Q: The target is a DUF3019 domain-containing protein from Pseudidiomarina sediminum: MVLIVVASCSVYADPTSLQLRPRVCVTNAEAPSCETTIEVKYPQRLEPPFCLIMNHTQAVHCSEEAVPFLQLKVPVMSAKSVLFELQDDHGNVIAASTLQVAQHTPPKRIRRGIGWNIL

The starting binder is a nanobody: QVQLVESGGGLVQPGGRLRLSCAASGFKSYPPVVQWYRQSPGTERELVAAINAGNGYTDYGDSVKGRFTISRDNAKTTVYLEMNSLKPEDTATYYCSAPKGSTDYWGRGTQVTVSS

Folding the sequences together gives this model.
């Protein structure tokens, strides 16, 4: 009897995901820019060289040494959403995630009923 | 020994042009991002332009957008800043910078003076 055991990959942890905490920063008219410190995690081994980059051109952290995982606290000041990427030295994206910067919007007035626009 | 060396600064009249160069040497692997900064006396250092050498993205400060162009040579050893339509407000010391490992590398700067 031959048993073939297929090891399942866990999809509950996304090993290609760059993890941000928080993932959302809410602004308002009094504070239109998100000013916060983001915890950035990559829970897998990273081979050198690599850089953590914001918005394509802002290198936050670079390494010439392998690490078993990445965990950084990154100060952010932005009125717009911020793209975080891990890149190698050729510009290939290893992992990416976006900090969403959302503006608080006051409630709007009541809208029309459902379905009457089919005409 | 890692070095960044700026060149191409000088005195120019308003409306003039200059090309700055940032020559990189001694890097084990190419820095993925190179940036130009400028600083006038009594002010904070200001980002002027940036290039991601791996994917070709560029970014510019609002005050220079449309007038300045950042580029990199094919050998990936020199980054250029083409400065057109220069204004007195562009007078500053210009620095190039490259992050590598745990250290940011900076050149010594080159002076640009825009005056009648």
């Amino acid at each position: 009897m031959v048993l073939i055991v297929v090891a399942s990959c866990s999809v509950y942890a996304d090993p290609t995901s760059l993890q941000l905490r928080p993932r959302v920063c809410v602004t308002n008219a009094e504070a239109p820019s998100c000013e916060t410190t983001i915890e950035v995690k990559y829970p897998q081994r990273l081979e050198p060289p690599f850089c953590l980059i914001m918005n394509h051109t802002q290198a936050v952290h670079c390494s010439e040494e392998a690490v078993p995982f990445l965990q950084l606290k990154v100060p952010v000041m932005s009125a717009k959403s911020v793209l975080f990427e891990l890149q190698d030295d050729h510009g290939n994206v290893i992992a990416a995630s976006t900090l969403q910067v959302a503006q608080h919007t006051p409630p709007k007035r009541i809208r029309r009923g459902i379905g009457w626009n089919i005409l | 020994q890692v070095q960044l060396v700026e060149s191409g600064g000088g005195l120019v009249q308003p409306g003039g042009r200059l090309r700055l160069s940032c020559a990189a040497s001694g890097f084990k692997s190419y820095p993925p991002v190179v940036q130009w900064y400028r600083q006038s006396p009594g002010t904070e250092r200001e980002l002027v332009a940036a290039i991601n050498a791996g994917n070709g993205y560029t970014d510019y400060g609002d005050s220079v957008k449309g007038r300045f162009t950042i580029s990199r040579d094919n050998a990936k050893t020199t980054v250029y800043l083409e400065m057109n339509s220069l204004k007195p407000e562009d007078t500053a010391t210009y620095y190039c910078s490259a992050p590598k490992g745990s250290t940011d590398y900076w050149g010594r700067g080159t002076q640009v003076t825009v005056s009648s």

How does it sit?

A: Structures and effects on binding here are all computed predictions, not measurements. With each chain numbered sequentially, the binder's CDR1 rests Pro32 on target Cys51 and Val33 on Thr57 and Ala59, while Gln35 hydrogen-bonds to the Thr57 backbone. CDR2 engages target His56, Thr57 and Gln87. CDR3 touches target Ala59 and forms a salt bridge from Lys100 to Glu64.

Q: The first trial mutates binder Gly54, which grazes target His90 and Gly91, to Ser. Does that hurt or help?

A: It is predicted to hurt. Serine only skims that loop, and binder Lys100 stops packing on target Glu64. It may cost glycine's flexibility for little return.

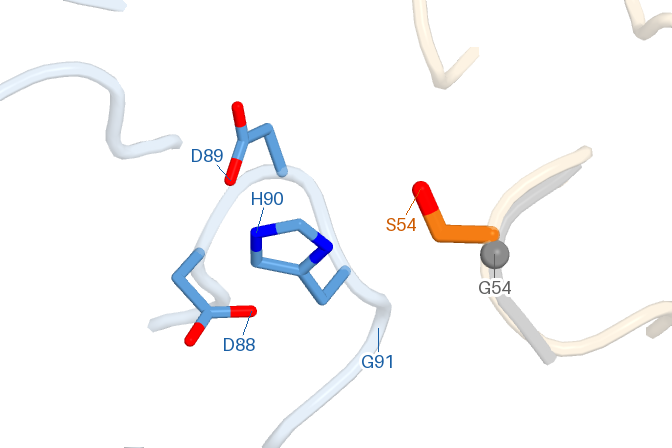
Gly54 to Ser by target Asp89, His90 and Gly91, with the old side chain gray, the new orange and the target blue. In every panel, a dashed line is a polar contact in that particular model; the text counts only contacts that most of the models share.

Q: Binder Ser102 brushes target Cys62. Is Ser102 to Phe harmful or helpful?

A: Neither, by prediction. The ring lies against target His61, but that contact seems to add little.

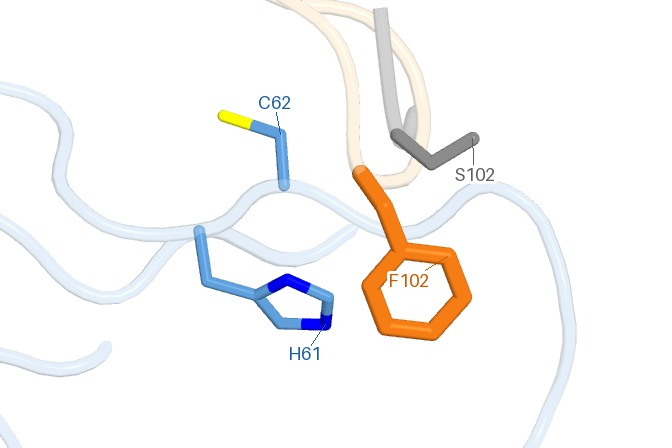
Ser102 to Phe by target His61 and Cys62.

Q: Take binder Ser29 to Lys, Asn55 to Thr, Pro99 to Gly and Ser102 to Val. Pro99 packs on target Ala59; the others hardly make contact. Does this improve binding, or is it a liability?

A: It's a predicted liability. Lys29 reaches target Asp89, but Gly99 gives up Ala59 and the others stay peripheral. Lost packing could contribute, though no mutation is isolated.

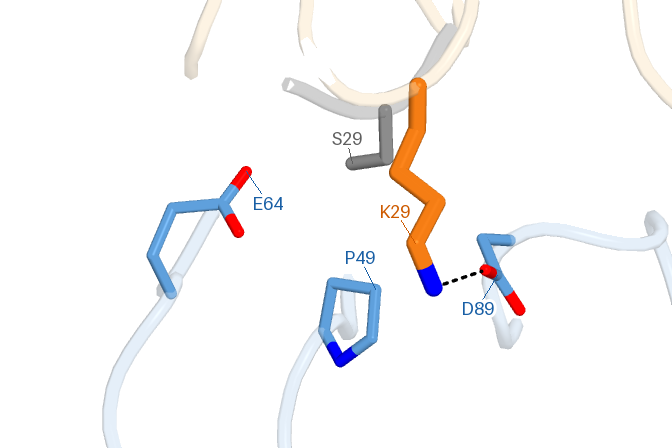
Ser29 to Lys by target Pro49, Glu64 and Asp89.

Q: Binder Val33 sits on target Thr57 and Ala59, and binder Asp59 just reaches Thr57. Is Val33 to Thr with Asp59 to Glu deleterious?

A: No; the pair is predicted to be advantageous and becomes the reference. Thr33 keeps valine's contacts, and the longer Glu59 hydrogen-bonds to target Thr57. Binder Lys28 and Tyr30 gain hydrogen bonds to target Glu64 and Asp89, although Lys100 loses its packing on Glu64. Glutamate's reach may help, but the credit can't be divided.

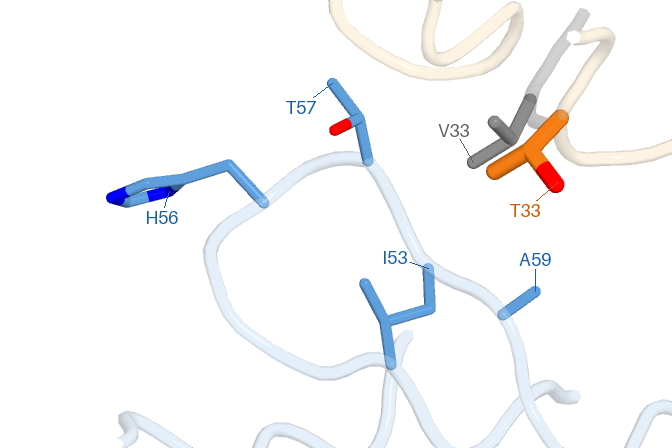
Val33 to Thr by target Ile53, Thr57 and Ala59.

Q: Binder Ile51 has marginal contact with target Thr57. Does Ile51 to Ala hurt or help?

A: Neither, as modelled. Alanine is equally marginal. Binder Asn55 gains a hydrogen bond to target His56 while Gln35 loses one to Thr57, perhaps an even trade.

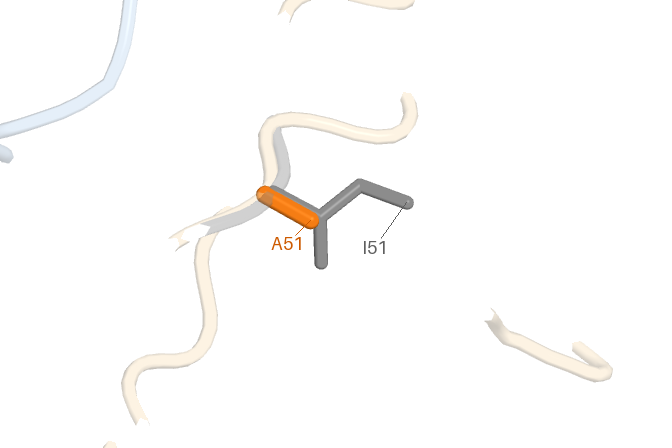
Ile51 to Ala, with no target residue near enough to draw.

Q: Is binder Thr33 to Arg, where threonine rests on target Thr57 and Ala59, harmful or helpful?

A: Harmful, the prediction suggests. Arginine packs on target Cys51 and Ile53 and bonds to the Thr57 backbone, but the pose shifts. Binder Pro32 leaves Cys51, and Tyr30 and Gln35 lose hydrogen bonds. Arginine is probably too big here.

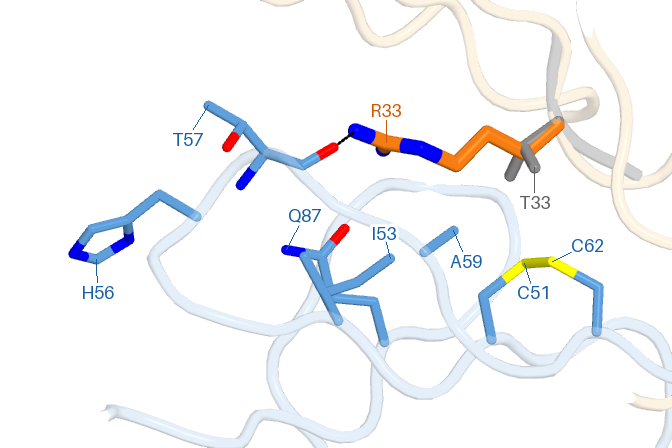
Thr33 to Arg by target Cys51, Ile53 and Thr57, with the old binder overlaid on the new pose.

Q: Consider binder Lys28 to Val, Ser29 to Arg, Thr33 to Tyr and Pro99 to Gln. Lys28 engages target Glu64 and Glu65, Ser29 grazes Pro49 and Glu64, Thr33 meets Thr57 and Ala59, and Pro99 meets Cys62. Improvement or liability?

A: A large predicted liability. Arg29 gains a salt bridge to target Asp89, Val28 loses one to Glu65, and Gln99 packs on Ala59. Tyr33 spreads onto Ile53 and His56, while binder Tyr30, Asn52 and Glu59 lose hydrogen bonds. Crowding at 33 would fit the arginine result, but isn't isolated.

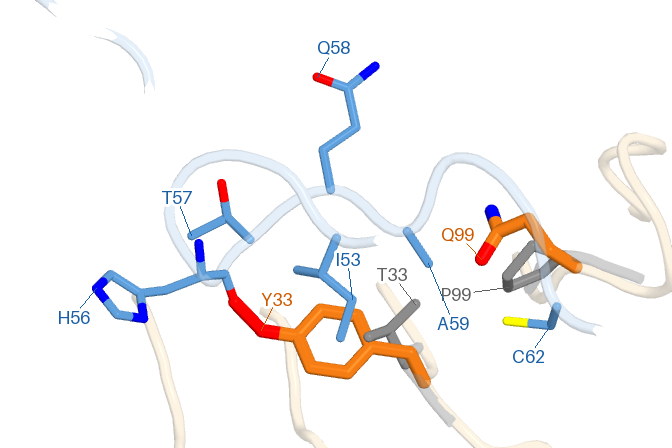
Thr33 to Tyr and Pro99 to Gln by target His56, Thr57, Ala59 and Cys62.

Q: Binder Pro99 leans on target Cys62. Is Pro99 to Lys deleterious?

A: No, it is predicted to help, and it joins the reference. Lysine packs along target Ala59 and Val60 and hydrogen-bonds to the Ala59 backbone, which proline cannot do as a donor. That plausibly outweighs the loss of binder Gln35's bond to target Thr57.

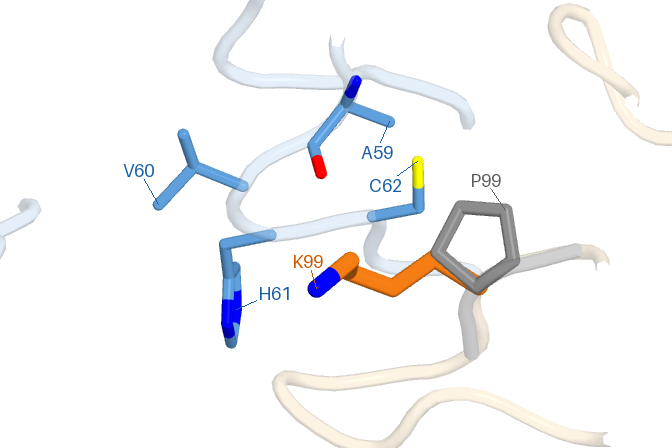
Pro99 to Lys by target Ala59, Val60 and Cys62.

Q: Binder Gly54 skims target Asp89, His90 and Gly91. Does Gly54 to Arg hurt or help?

A: It hurts, in the prediction. Arginine packs on target Asp89 and bonds to its backbone, without a salt bridge. Hydrogen bonds appear elsewhere too, so the contacts don't explain the decline.

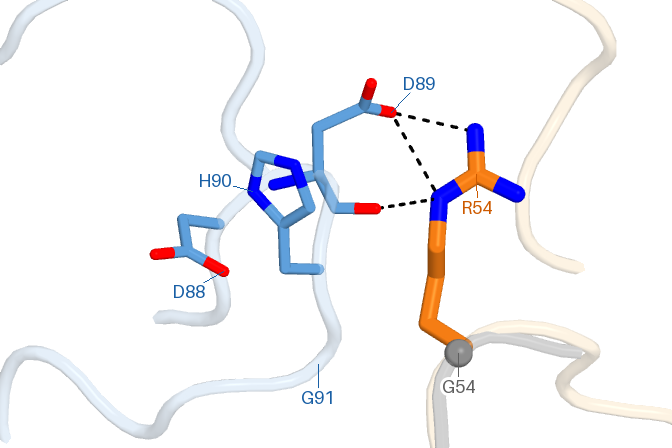
Gly54 to Arg by target Asp89, His90 and Gly91.

Q: What about binder Ser29 to His, Asn52 to Ser, Asn55 to Thr and Ser102 to Thr? Asn52 hydrogen-bonds to the target His56 backbone and Gln87, Ser102 bonds to His61, and the others touch lightly. Harmful or helpful?

A: Very harmful, as computed. His29, Thr55 and Thr102 pack on target Pro49, Gln87 and His61 respectively. However, Ser52 keeps only the Gln87 bond, and binder positions 99 and 102 lose their hydrogen bonds. Packing seems a poor substitute for them.

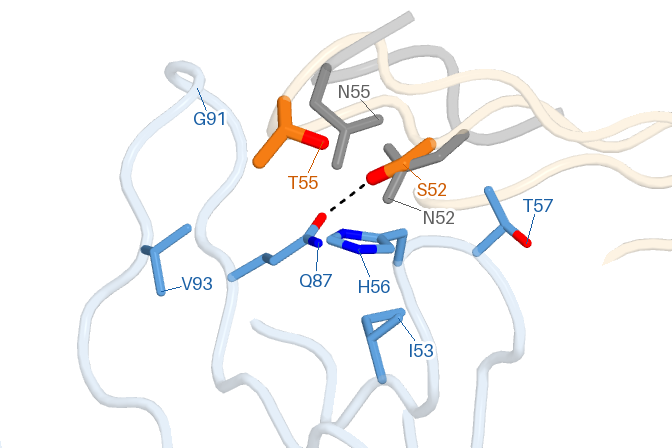
Asn52 to Ser and Asn55 to Thr by target His56 and Gln87.

Q: Binder Phe27 scarcely meets target Glu64. Does Phe27 to Thr improve binding, or is it a liability?

A: It's an expected liability. Threonine is just as peripheral, yet binder Lys28 and Lys100 lose their polar links to target Glu64, and Lys99 its bond to Ala59. The ring may support the binder's loop shape.

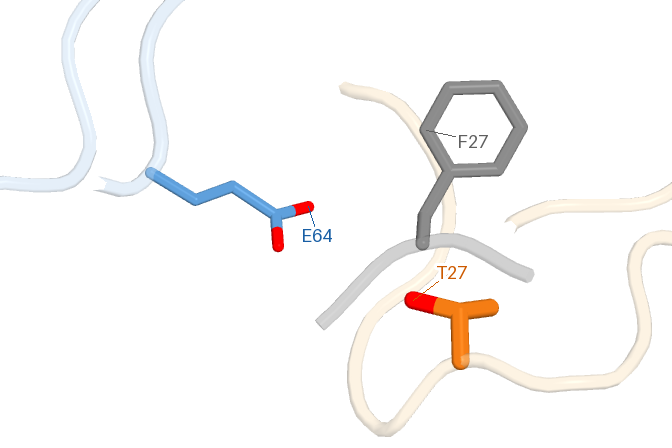
Phe27 to Thr by target Glu64.

Q: Binder Gln35 now only brushes target Thr57. Is Gln35 to Leu deleterious?

A: Yes, by prediction. Leucine finds no lasting contact, and binder Thr33 slips off target Ala59. Glutamine may help seat its neighbor.

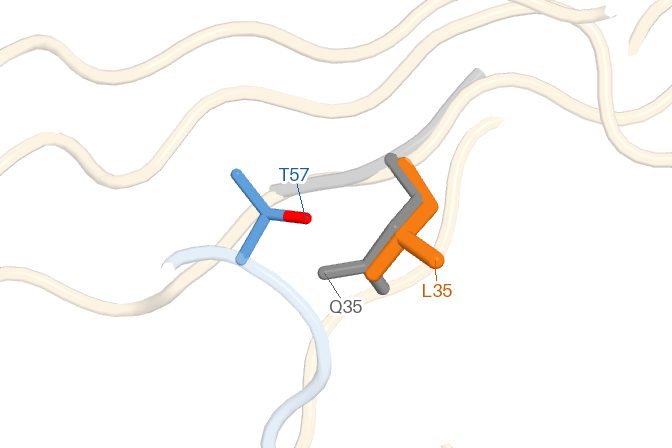
Gln35 to Leu by target Thr57.

Q: Binder Phe27 grazes target Glu64, and binder Gly101 pairs backbone to backbone with target Cys62. Does Phe27 to Lys with Gly101 to Asn hurt or help?

A: It is predicted to hurt. Asn101 keeps the pairing and adds a backbone bond to target His61, while Lys27 makes no stable contact. The links to Glu64 and Ala59 vanish as with Thr27, hinting that the missing ring is responsible.

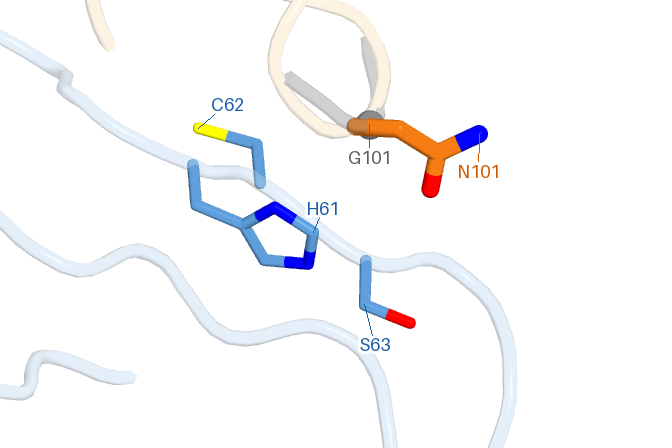
Gly101 to Asn by target His61 and Cys62.

Q: Binder Lys99 lies along target Ala59 and Val60, bonding to the Ala59 backbone. Is Lys99 to Phe harmful or helpful?

A: Strongly harmful, the prediction says. Phenylalanine covers both residues plus Cys62, but the hydrogen bond disappears. This exposed strand edge seems to prefer a polar partner.

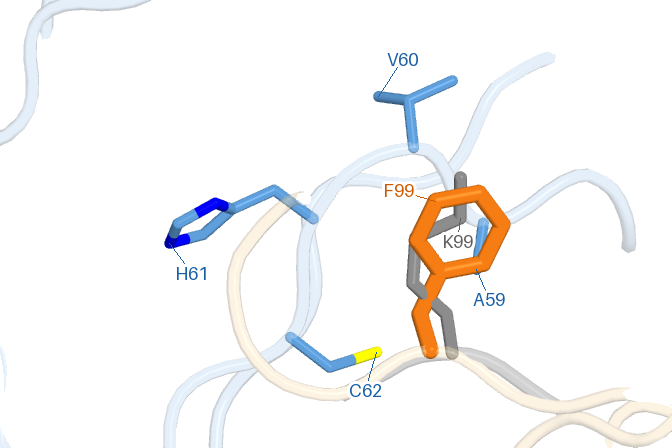
Lys99 to Phe by target Ala59, Val60 and Cys62.

Q: Binder Tyr57 rests on target His56, and Gly101 pairs with target Cys62. Is Tyr57 to Pro with Gly101 to Asn an improvement or a liability?

A: A severe predicted liability. No reliable pose emerges, so new contacts can't be read. Asn101 allowed a pose earlier, which casts suspicion on proline: it removes the ring and constrains the backbone.

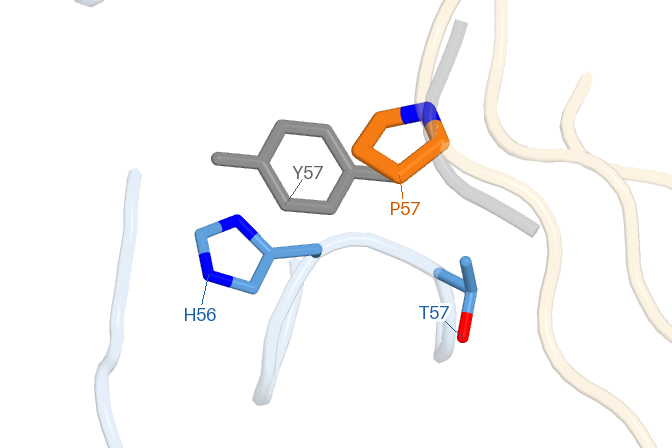
Tyr57 to Pro by target His56 and Thr57, with the variant overlaid on the earlier pose.

Q: Binder Asn52 bridges the target His56 backbone and Gln87. Is Asn52 to Thr deleterious?

A: Yes, the predicted loss is large. Threonine packs on target Thr57 but makes neither hydrogen bond, and binder Gln35 regaining its bond doesn't compensate. Like serine, it probably lacks the amide's reach and geometry.

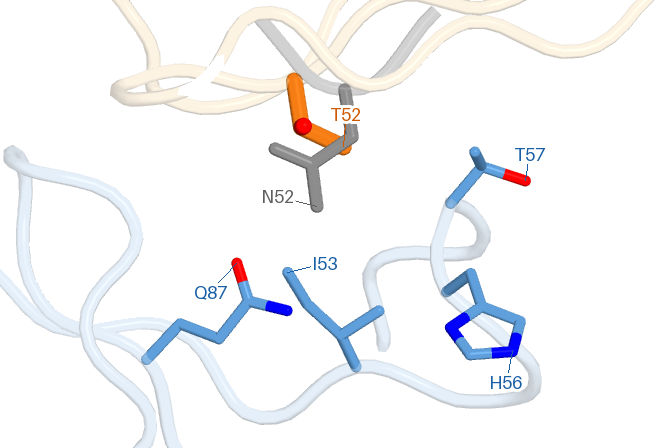
Asn52 to Thr by target His56, Thr57 and Gln87.

Q: Binder Gly54 skims the target's Asp89 loop, and Lys99 holds target Ala59 and Val60. Does Gly54 to Pro with Lys99 to Thr hurt or help?

A: Neither, as modelled. Proline packs on target Asp89 and His90. Threonine loses lysine's packing but keeps the Ala59 hydrogen bond, suggesting that bond matters more than charge, though the mutations could offset each other.

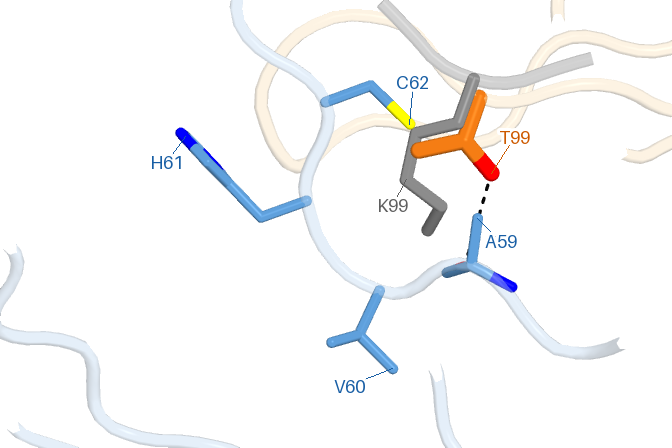
Lys99 to Thr by target Ala59 and Val60.

Q: Is binder Gly101 to Ile, at the backbone pairing with target Cys62, harmful or helpful?

A: Harmful, by prediction. The pairing survives, so the contacts offer no explanation. A branched side chain might strain the loop.

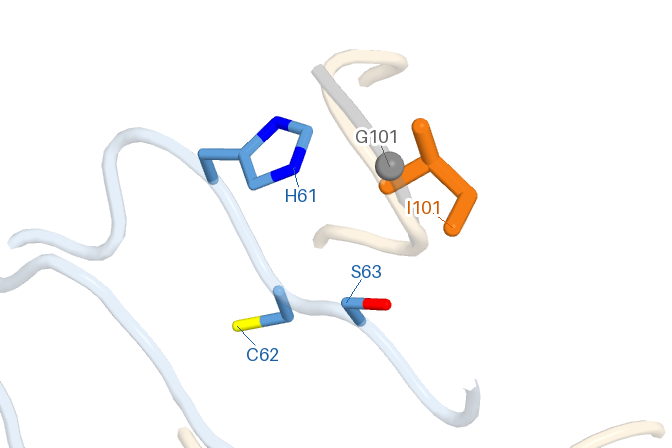
Gly101 to Ile by target His61, Cys62 and Ser63.

Q: Take binder Pro32 to Ala, Thr33 to Val, Ala53 to Thr and Gly54 to Arg. Pro32 packs on target Cys51 and Cys62, Thr33 on Thr57 and Ala59; Ala53 has no lasting contact, and Gly54 skims the Asp89 loop. Improvement or liability?

A: Predicted binding improves, making this the reference. Ala32 only grazes target Cys51 and Thr53 stays clear, but Val33 adds packing on target Ile53. Arg54 now forms a salt bridge with Asp89, besides the backbone bond, and binder Gln35 bonds to target Thr57 again. Since Arg54 alone was unfavorable, the accompanying changes may position it better.

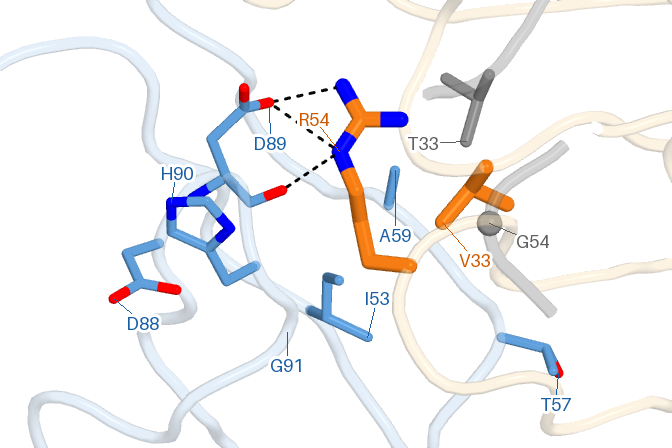
Thr33 to Val and Gly54 to Arg by target Ile53, Thr57, Ala59 and Asp89.

Q: Which design is best overall?

A: That last one, with a confidently modelled interface and far better predicted binding than the start. It carries Ala32, Thr53, Arg54, Glu59 and Lys99, with the original Val33 restored: QVQLVESGGGLVQPGGRLRLSCAASGFKSYPAVVQWYRQSPGTERELVAAINTRNGYTEYGDSVKGRFTISRDNAKTTVYLEMNSLKPEDTATYYCSAKKGSTDYWGRGTQVTVSS

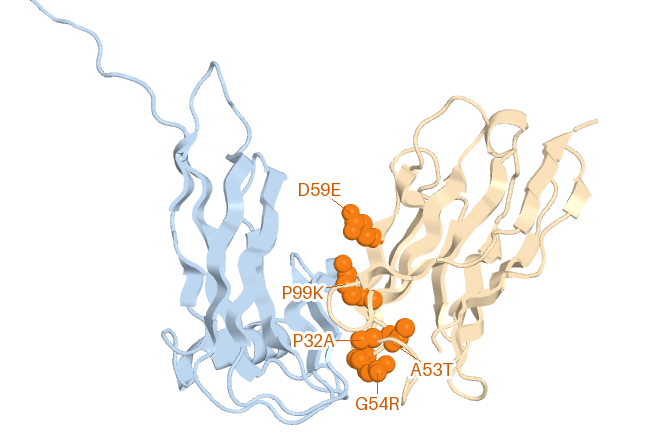
The final complex, target pale blue and binder pale orange, with side chains that differ from the start as orange spheres.

Q: What does this target want from a binder?

A: The predictions favor hydrogen bonds along the target's backbone from His56 to Cys62, around compact packing. On the binder, that means Asn52 bridging target His56 and Gln87, a donor such as Lys99 facing Ala59, and Gly101 pairing with Cys62. Binder position 33 suits valine or threonine, with Gln35 and Glu59 as polar partners for target Thr57 and Tyr57 against His56.

At the acidic edges, they favor binder Lys28 and Lys100 near target Glu64, and Arg54 at Asp89, though only with its accompanying mutations. They argue against removing binder Phe27, bulk at 33, leucine at 35, short replacements at 52, phenylalanine at 99, isoleucine at 101 and probably proline at 57. Extra packing is generally not predicted to repay a lost hydrogen bond at 52 or 99.